Mutating a minibinder against a sigma-70 factor

The target is the DNA-directed RNA polymerase sigma-70 factor from Bacteroidota.

Target sequence: MEKNIKLCKAGNRKAQKALYDFYSPILFGICRRYLKNTADAEDVFIHGMFKIFDNIHKYKGDGSFEGWMKRIMVNESLMHIRKHKKLNLTVEWSQVNDSQDPVILDQLAEEDIKDIIMELPEGYRTVFNLYVIEGYKHREIGEMLGISINTSKSQLILAKKKMREFIKKKDLDEKASYNERYK

Starting binder: EPPDEELTPEEREERRKRHKKLRKVNLKALKPLAIRIINLPDGAPAGEEEALLQAFRQVIRAQAKAAN

Predicted complex (target, then binder):
């Protein structure tokens, strides 16, 4: 892999394609986590790949090359969200009062977890992704999104609460469908 | 001056199919961890949260590598 990185720095198209093919599942997966619209996610991903290759000379070998590329994709996804003014993290400052009603595992299909994350309001989903999946700290998220550390913390709490509500609702809907079938 | 790398329609469709398959496998491995994360109370011990988050992220990374 280090040889391919050097060749990519030199503009070698075969090395660029090899890196593209190898990393595209991971990097596209990042874009999809933030962007519901598949065409938007594809456009952001392609633009992010362009940015990676255009800026690969700035990768100094400090830390993970994969981590460096991931940060570019996250930033590109966030820029797309901000450009279209979809991110509304500060409109409702509500006092967070979270009664923890745990949800059960065995009522969910595996695909439901992804759908539940994607059904979150975009602000909750964005903070959830940055903290839980990408591993940014609340301070870093605050800097990236232009919000306070406390707002980042409250958005995560609300995201988790909303996800529990969606899981509970999905379980109730499954029970309703079952009852209709057996009337 | 436009771009760069342009995927053919066939290449875009193959990328889409590959990513869909990866998402399905990820969800099977991630579901128990995701449920534990969303059920973890605010203020849980920092070590417990960190261990759980690290396990979750490791599964995400392993899924991407296995899909080579």
């Amino acid at each position: 892999m280090e040889k391919n990185i050097k060749l990519c720095k030199a503009g070698n198209r075969k090395a660029q394609k090899a890196l593209y093919d190898f990393y595209s599942p991971i990097l596209f997966g990042i874009c999809r986590r933030y962007l519901k619209n598949t065409a938007d996610a594809e456009d952001v991903f392609i633009h992010g790949m362009f940015k990676i290759f255009d800026n690969i000379h700035k990768y100094k070998g400090d830390g993970s090359f994969e981590g460096w590329m991931k940060r570019i994709m996250v930033n590109e996804s966030l820029m797309h969200i901000r450009k279209h003014k979809k991110l509304n993290l500060t409109v409702e400052w509500s006092q967070v009062n979270d009664s923890q009603d745990p949800v059960i595992l065995d009522q969910l299909a595996e695909e439901d977890i992804k759908d539940i994350i994607m059904e979150l309001p975009e602000g909750y989903r964005t903070v959830f992704n940055l903290y839980v999946i990408e591993g940014y700290k609340h301070r870093e998220i605050g800097e990236m999104l232009g919000i306070s550390i406390n707002t980042s913390k409250s958005q995560l709490i609300l995201a988790k609460k909303k996800m529990r509500e969606f899981i509970k609702k999905k379980d109730l809907d499954e029970k309703a469908s079952y009852n209709e079938r057996y009337k | 001056e436009p771009p760069d790398e342009e995927l053919t329609p066939e290449e875009r469709e193959e990328r889409r199919k590959r990513h869909k398959k990866l998402r399905k496998v990820n969800l099977k491995a991630l579901k128990p961890l995701a449920i534990r994360i969303i059920n973890l109370p605010d203020g849980a011990p920092a070590g417990e949260e960190e261990a759980l988050l690290q396990a979750f992220r490791q599964v995400i990374r392993a899924q991407a590598k296995a899909a080579n």

All structures and effects described here are computed predictions, with no experimental test behind them.

What does P41I do to the starting binder, our first reference? P41 sits in the loop between the binder's two helices and has no steady contact with the target. Predicted binding is much weaker, and the mutant cannot be placed reliably. Contacts do not explain this, though proline's rigidity may help orient the helices.

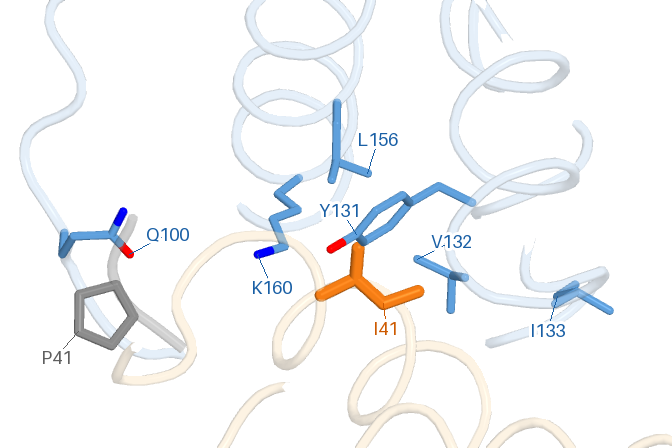
P41I overlaid on the reference pose near target Y131, V132 and K160, with the old side chain gray, the new one orange and target residues blue. Dashes in these pictures mark polar contacts in a single prediction; the text counts only contacts that most of the models share.

How does I35W fare? I35, in the first helix, rests against target V103, L105 and I113. The mutation is expected to hurt, and leaves the binding pose uncertain. Tryptophan is hydrophobic too, but may be too bulky for this patch.

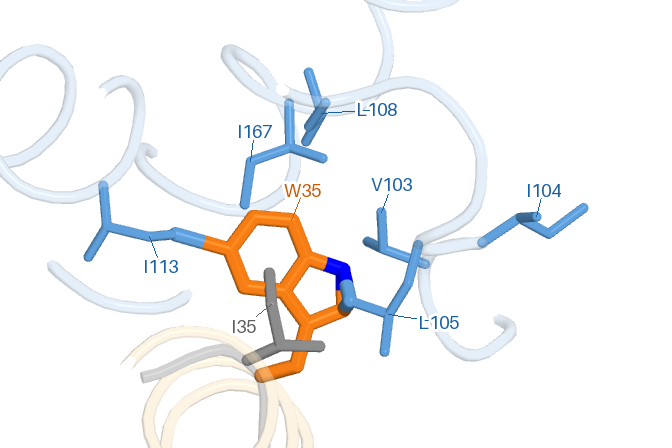
I35W beside target V103, L105 and I113.

What about I38E, a turn further along? I38 lies against target M163 and R164, and its backbone hydrogen-bonds to R164. Predicted binding becomes far weaker, with no dependable pose. A likely reason is the cost of burying a charge where isoleucine makes nonpolar contact, even with an arginine nearby.

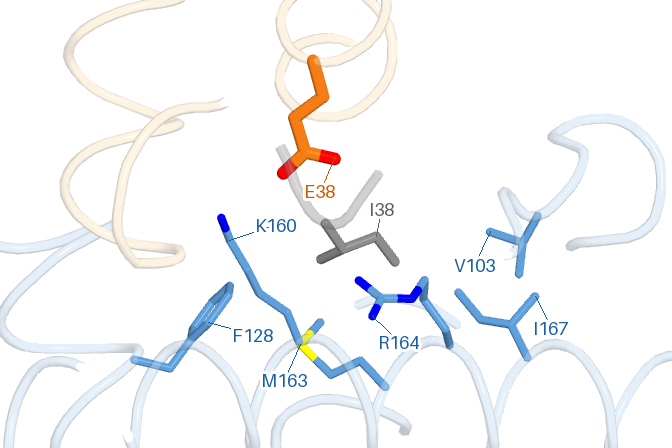
I38E overlaid on the reference pose near target F128, M163 and R164.

What happens with E5T/L40P/L53I? Of the two loop residues, E5 has no lasting contact and L40 grazes target K160, while L53 in the second helix meets target Y131 and V132. The combination is expected to hurt badly, and no clear complex emerges. Proline may distort the loop, or isoleucine may fit the helix poorly, but their effects cannot be separated.

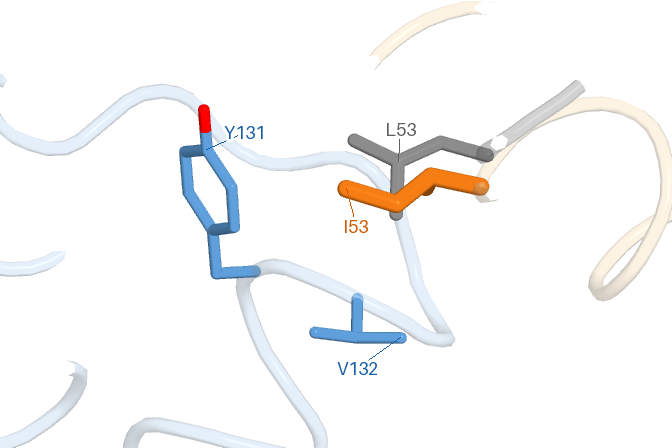
L53I beside target Y131 and V132.

Does the charge reversal R12E matter? R12, in the first helix, forms a salt bridge with target E42. Predicted binding is about the same, so the reference stays. E12 finds no steady partner, which suggests the bridge contributes little.

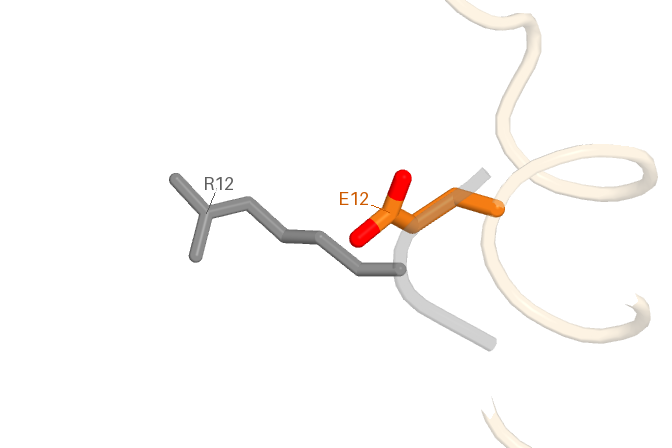
R12E, with the old binder overlaid on the new pose and no target residue close enough to draw.

How does D4M/I38L/R57M compare? Loop residue D4 touches target F50, and I38 meets target M163 and R164. R57, in the second helix, hydrogen-bonds to the backbone of target Y131 and V132 and rests against G135. Predicted binding is much weaker, and the pose is unresolved. Methionine cannot replace arginine's hydrogen bonds, and leucine branches differently from isoleucine, so either could contribute.

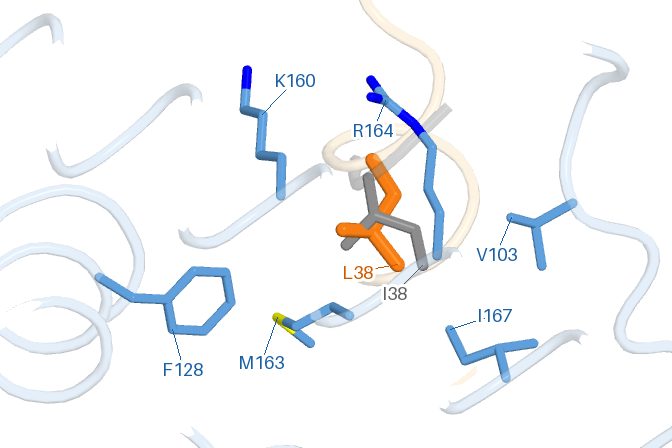
I38L among target V103, M163 and R164.

And R23H/K31L/R57K? In the first helix, R23 sits near the like charges of target R32 and K114. K31 lies along target L105, L108, E110 and I113, hydrogen-bonding to the L108 backbone, while R57 bonds to the target backbone at Y131 and V132. Together the mutations are expected to hurt greatly, and they give no trustworthy pose. Lysine may be unable to reproduce the hydrogen bonds of R57, although this mutant does not isolate the cause.

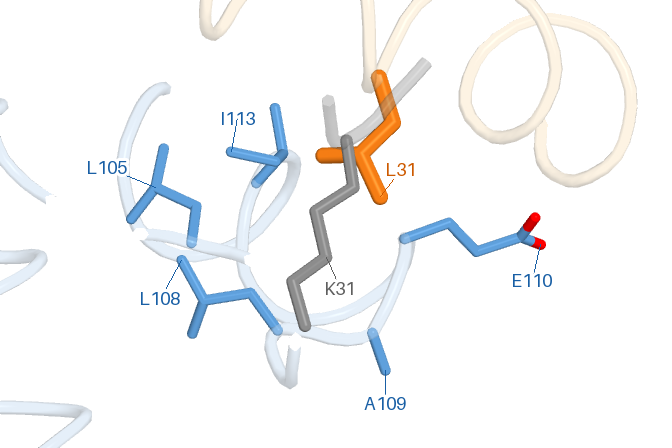
K31L near target L105, L108, E110 and I113.

What does an aromatic ring do in R12Y? The mutation replaces the arginine paired with target E42. It is expected to make little difference, and is not kept. Like glutamate, tyrosine makes no stable contact here, so position 12 appears tolerant.

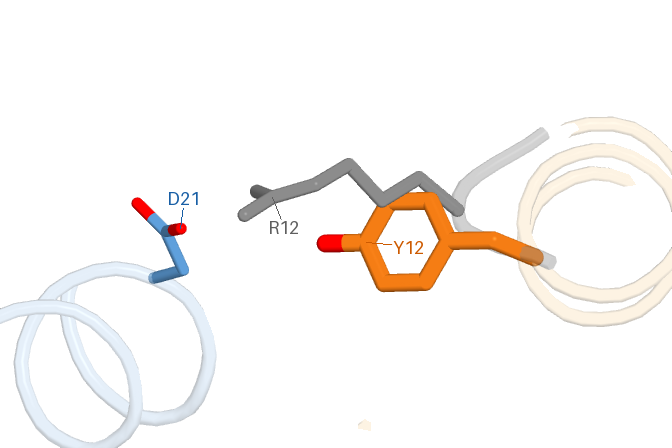
R12Y near target D21, with the old binder overlaid on the new pose.

Does D4R change anything? D4, in the binder's opening loop, leans on target F50. Predicted binding is essentially unchanged, and the starting binder remains the reference. R4 has no regular partner, suggesting that the F50 contact is dispensable.

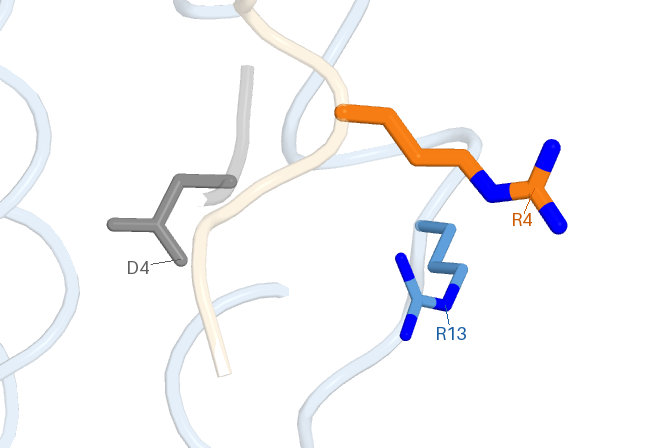
D4R near target R13, with the old binder overlaid on the new pose.

What comes of A64D? A64, near the end of the second helix, touches target I26. The mutation is expected to help, and this mutant becomes the reference. D64 still touches I26, so the contacts alone do not explain the gain. Its negative charge may suit the surroundings, which include target R33 and K70.

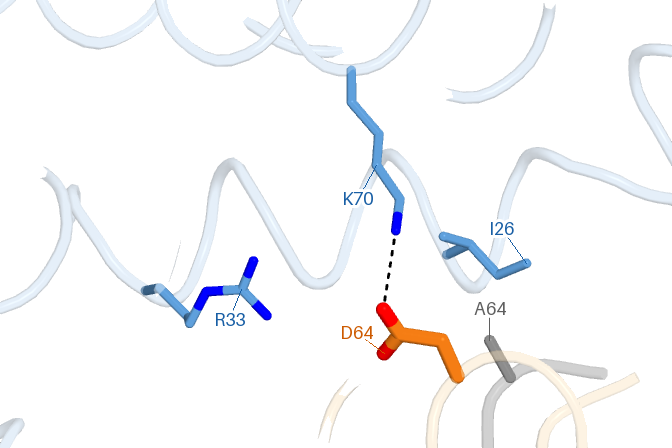
A64D with target I26, R33 and K70.

How does L30S/K31A/P32A play out in the first helix? L30 rests on target K114, and P32 brushes target L105. K31 runs along target L105, L108, E110 and I113, here hydrogen-bonding to the backbone of D106 and L108. Predicted binding is much stronger, and all three mutations join A64D in the reference.

The new residues make only light contact: S30 with target I113, A31 with target L105, L108 and I113, and A32 with target L105. Elsewhere, binder L27 gains contact with target D112, binder I60 reaches target K114, and binder R57 adds a hydrogen bond to the target I133 backbone. Binder K28 loses target E110. Proline disrupts helical hydrogen bonding, so its removal may let the binder settle better, though this mutant alone cannot assign the credit.

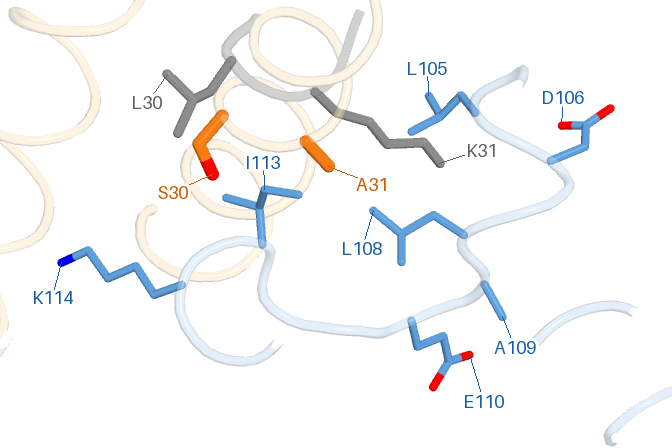
K31A and L30S near target L105, L108, I113 and K114.

What if A32P alone puts the proline back? A32 only skims target L105. Predicted binding is weaker, so alanine stays. P32 has no steady contact, and the contacts just gained by binder L27, R57 and I60 disappear, although binder L53 regains target Y131. This supports the idea that position 32 acts through the shape of the helix.

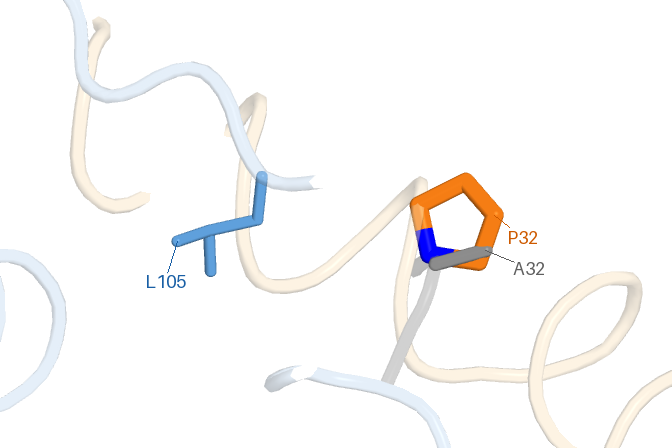
A32P beside target L105.

What is the effect of D64L? In the current reference, D64 forms salt bridges with target R33 and K114. The swap is expected to hurt. L64 loses both bridges and merely grazes R33, while binder F56, R57 and I60 also lose contacts. With aspartate favored over both alanine and leucine, charge probably matters more here than hydrophobic bulk.

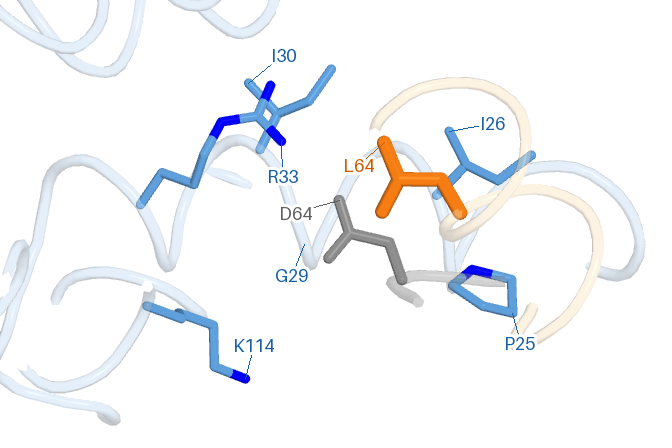
D64L among target I26, R33 and K114.

Where does A31K/A32P/A34L lead? A31 lightly touches target L105, L108 and I113, A32 skims target L105, and A34 sits against target I113. The mutant has weaker predicted binding. K31 fits more closely and recovers its hydrogen bond to the target L108 backbone, P32 stays in light contact, and L34 spans target I113, F128 and M163. Yet binder L27, F56 and R57 lose contacts. Proline is a plausible cause, given its effect alone, and the contribution of L34 remains unknown.

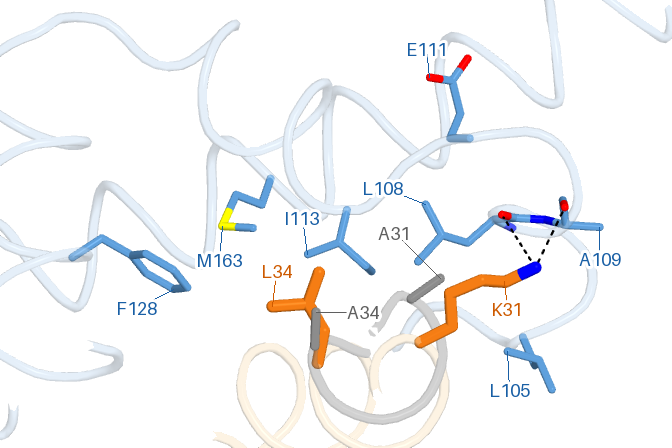
A31K and A34L near target L108, I113, F128 and M163.

How about A31R/I38N/D64T? A31 skims the target around L108, I38 nestles among target V103, K160, M163 and R164, and D64 pairs with target R33 and K114. Predicted binding is far weaker, with no reliable placement. Losing a hydrophobic anchor and a negative charge could both matter, though no single mutation can be blamed.

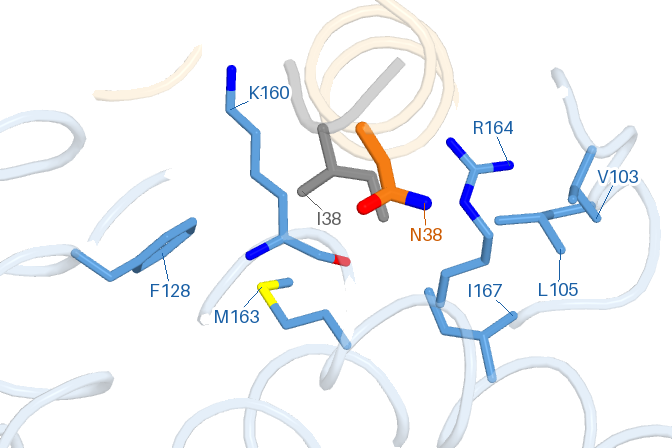
I38N among target V103, K160, M163 and R164.

What does A31K do by itself? A31 has only glancing contact with target L105, L108 and I113. Predicted binding stays about level, and the reference keeps alanine. K31 lies against target L108 and hydrogen-bonds to its backbone, perhaps gaining no more than it costs to restrain a flexible side chain. The earlier large gain therefore probably owes little to K31A.

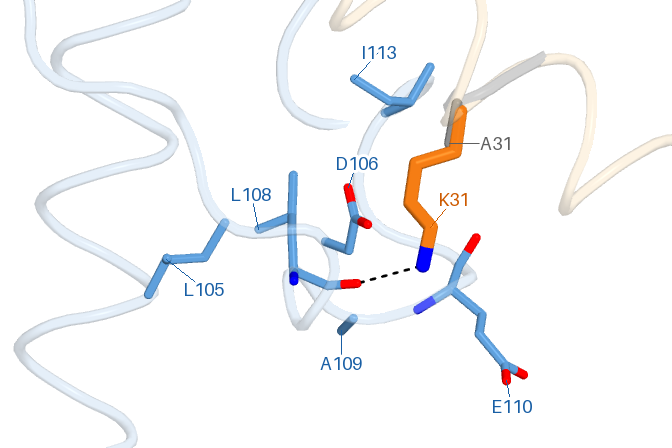
A31K beside target L105, L108 and I113.

The best design overall is L30S/K31A/P32A/A64D, with much stronger predicted binding than the start and a confidently modelled interface.

Its sequence: EPPDEELTPEEREERRKRHKKLRKVNLKASAALAIRIINLPDGAPAGEEEALLQAFRQVIRAQDKAAN

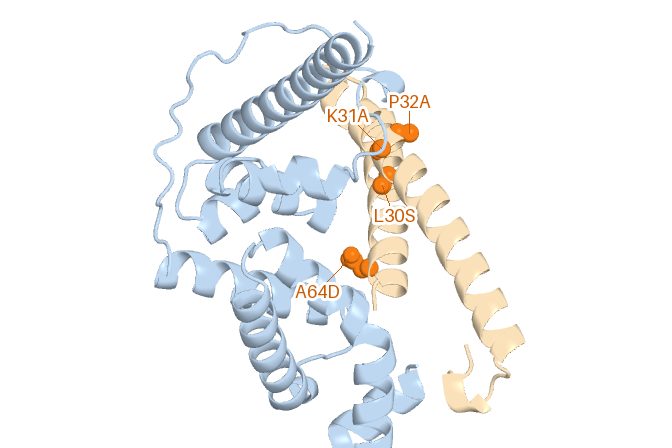
The whole final complex, with the target pale blue, the binder pale orange and side chains that differ from the start as orange spheres.

For this target, the predictions favor a first helix with alanine rather than proline at 32 and medium-sized hydrophobic side chains at its end. Binder I35 meets target V103 and I104, binder I37 meets target V132, and binder I38 sits among target V103, K160, M163 and R164. In the following loop, proline is preferred to isoleucine at 41.

On the second helix, the favored design sets hydrophobic L53 and F56 against target V132 and uses R57 to hydrogen-bond to the target backbone from Y131 to I133, although none of these is mutated alone. At 64, the predictions favor an acidic side chain facing target R33 and K114.

Binder positions 4, 12 and 31 tolerate the single mutations tried. The predictions argue against tryptophan at 35, glutamate at 38 and a nonpolar residue at 64, and they suggest caution with any change to I38 or R57, since every mutant that alters either has much weaker predicted binding.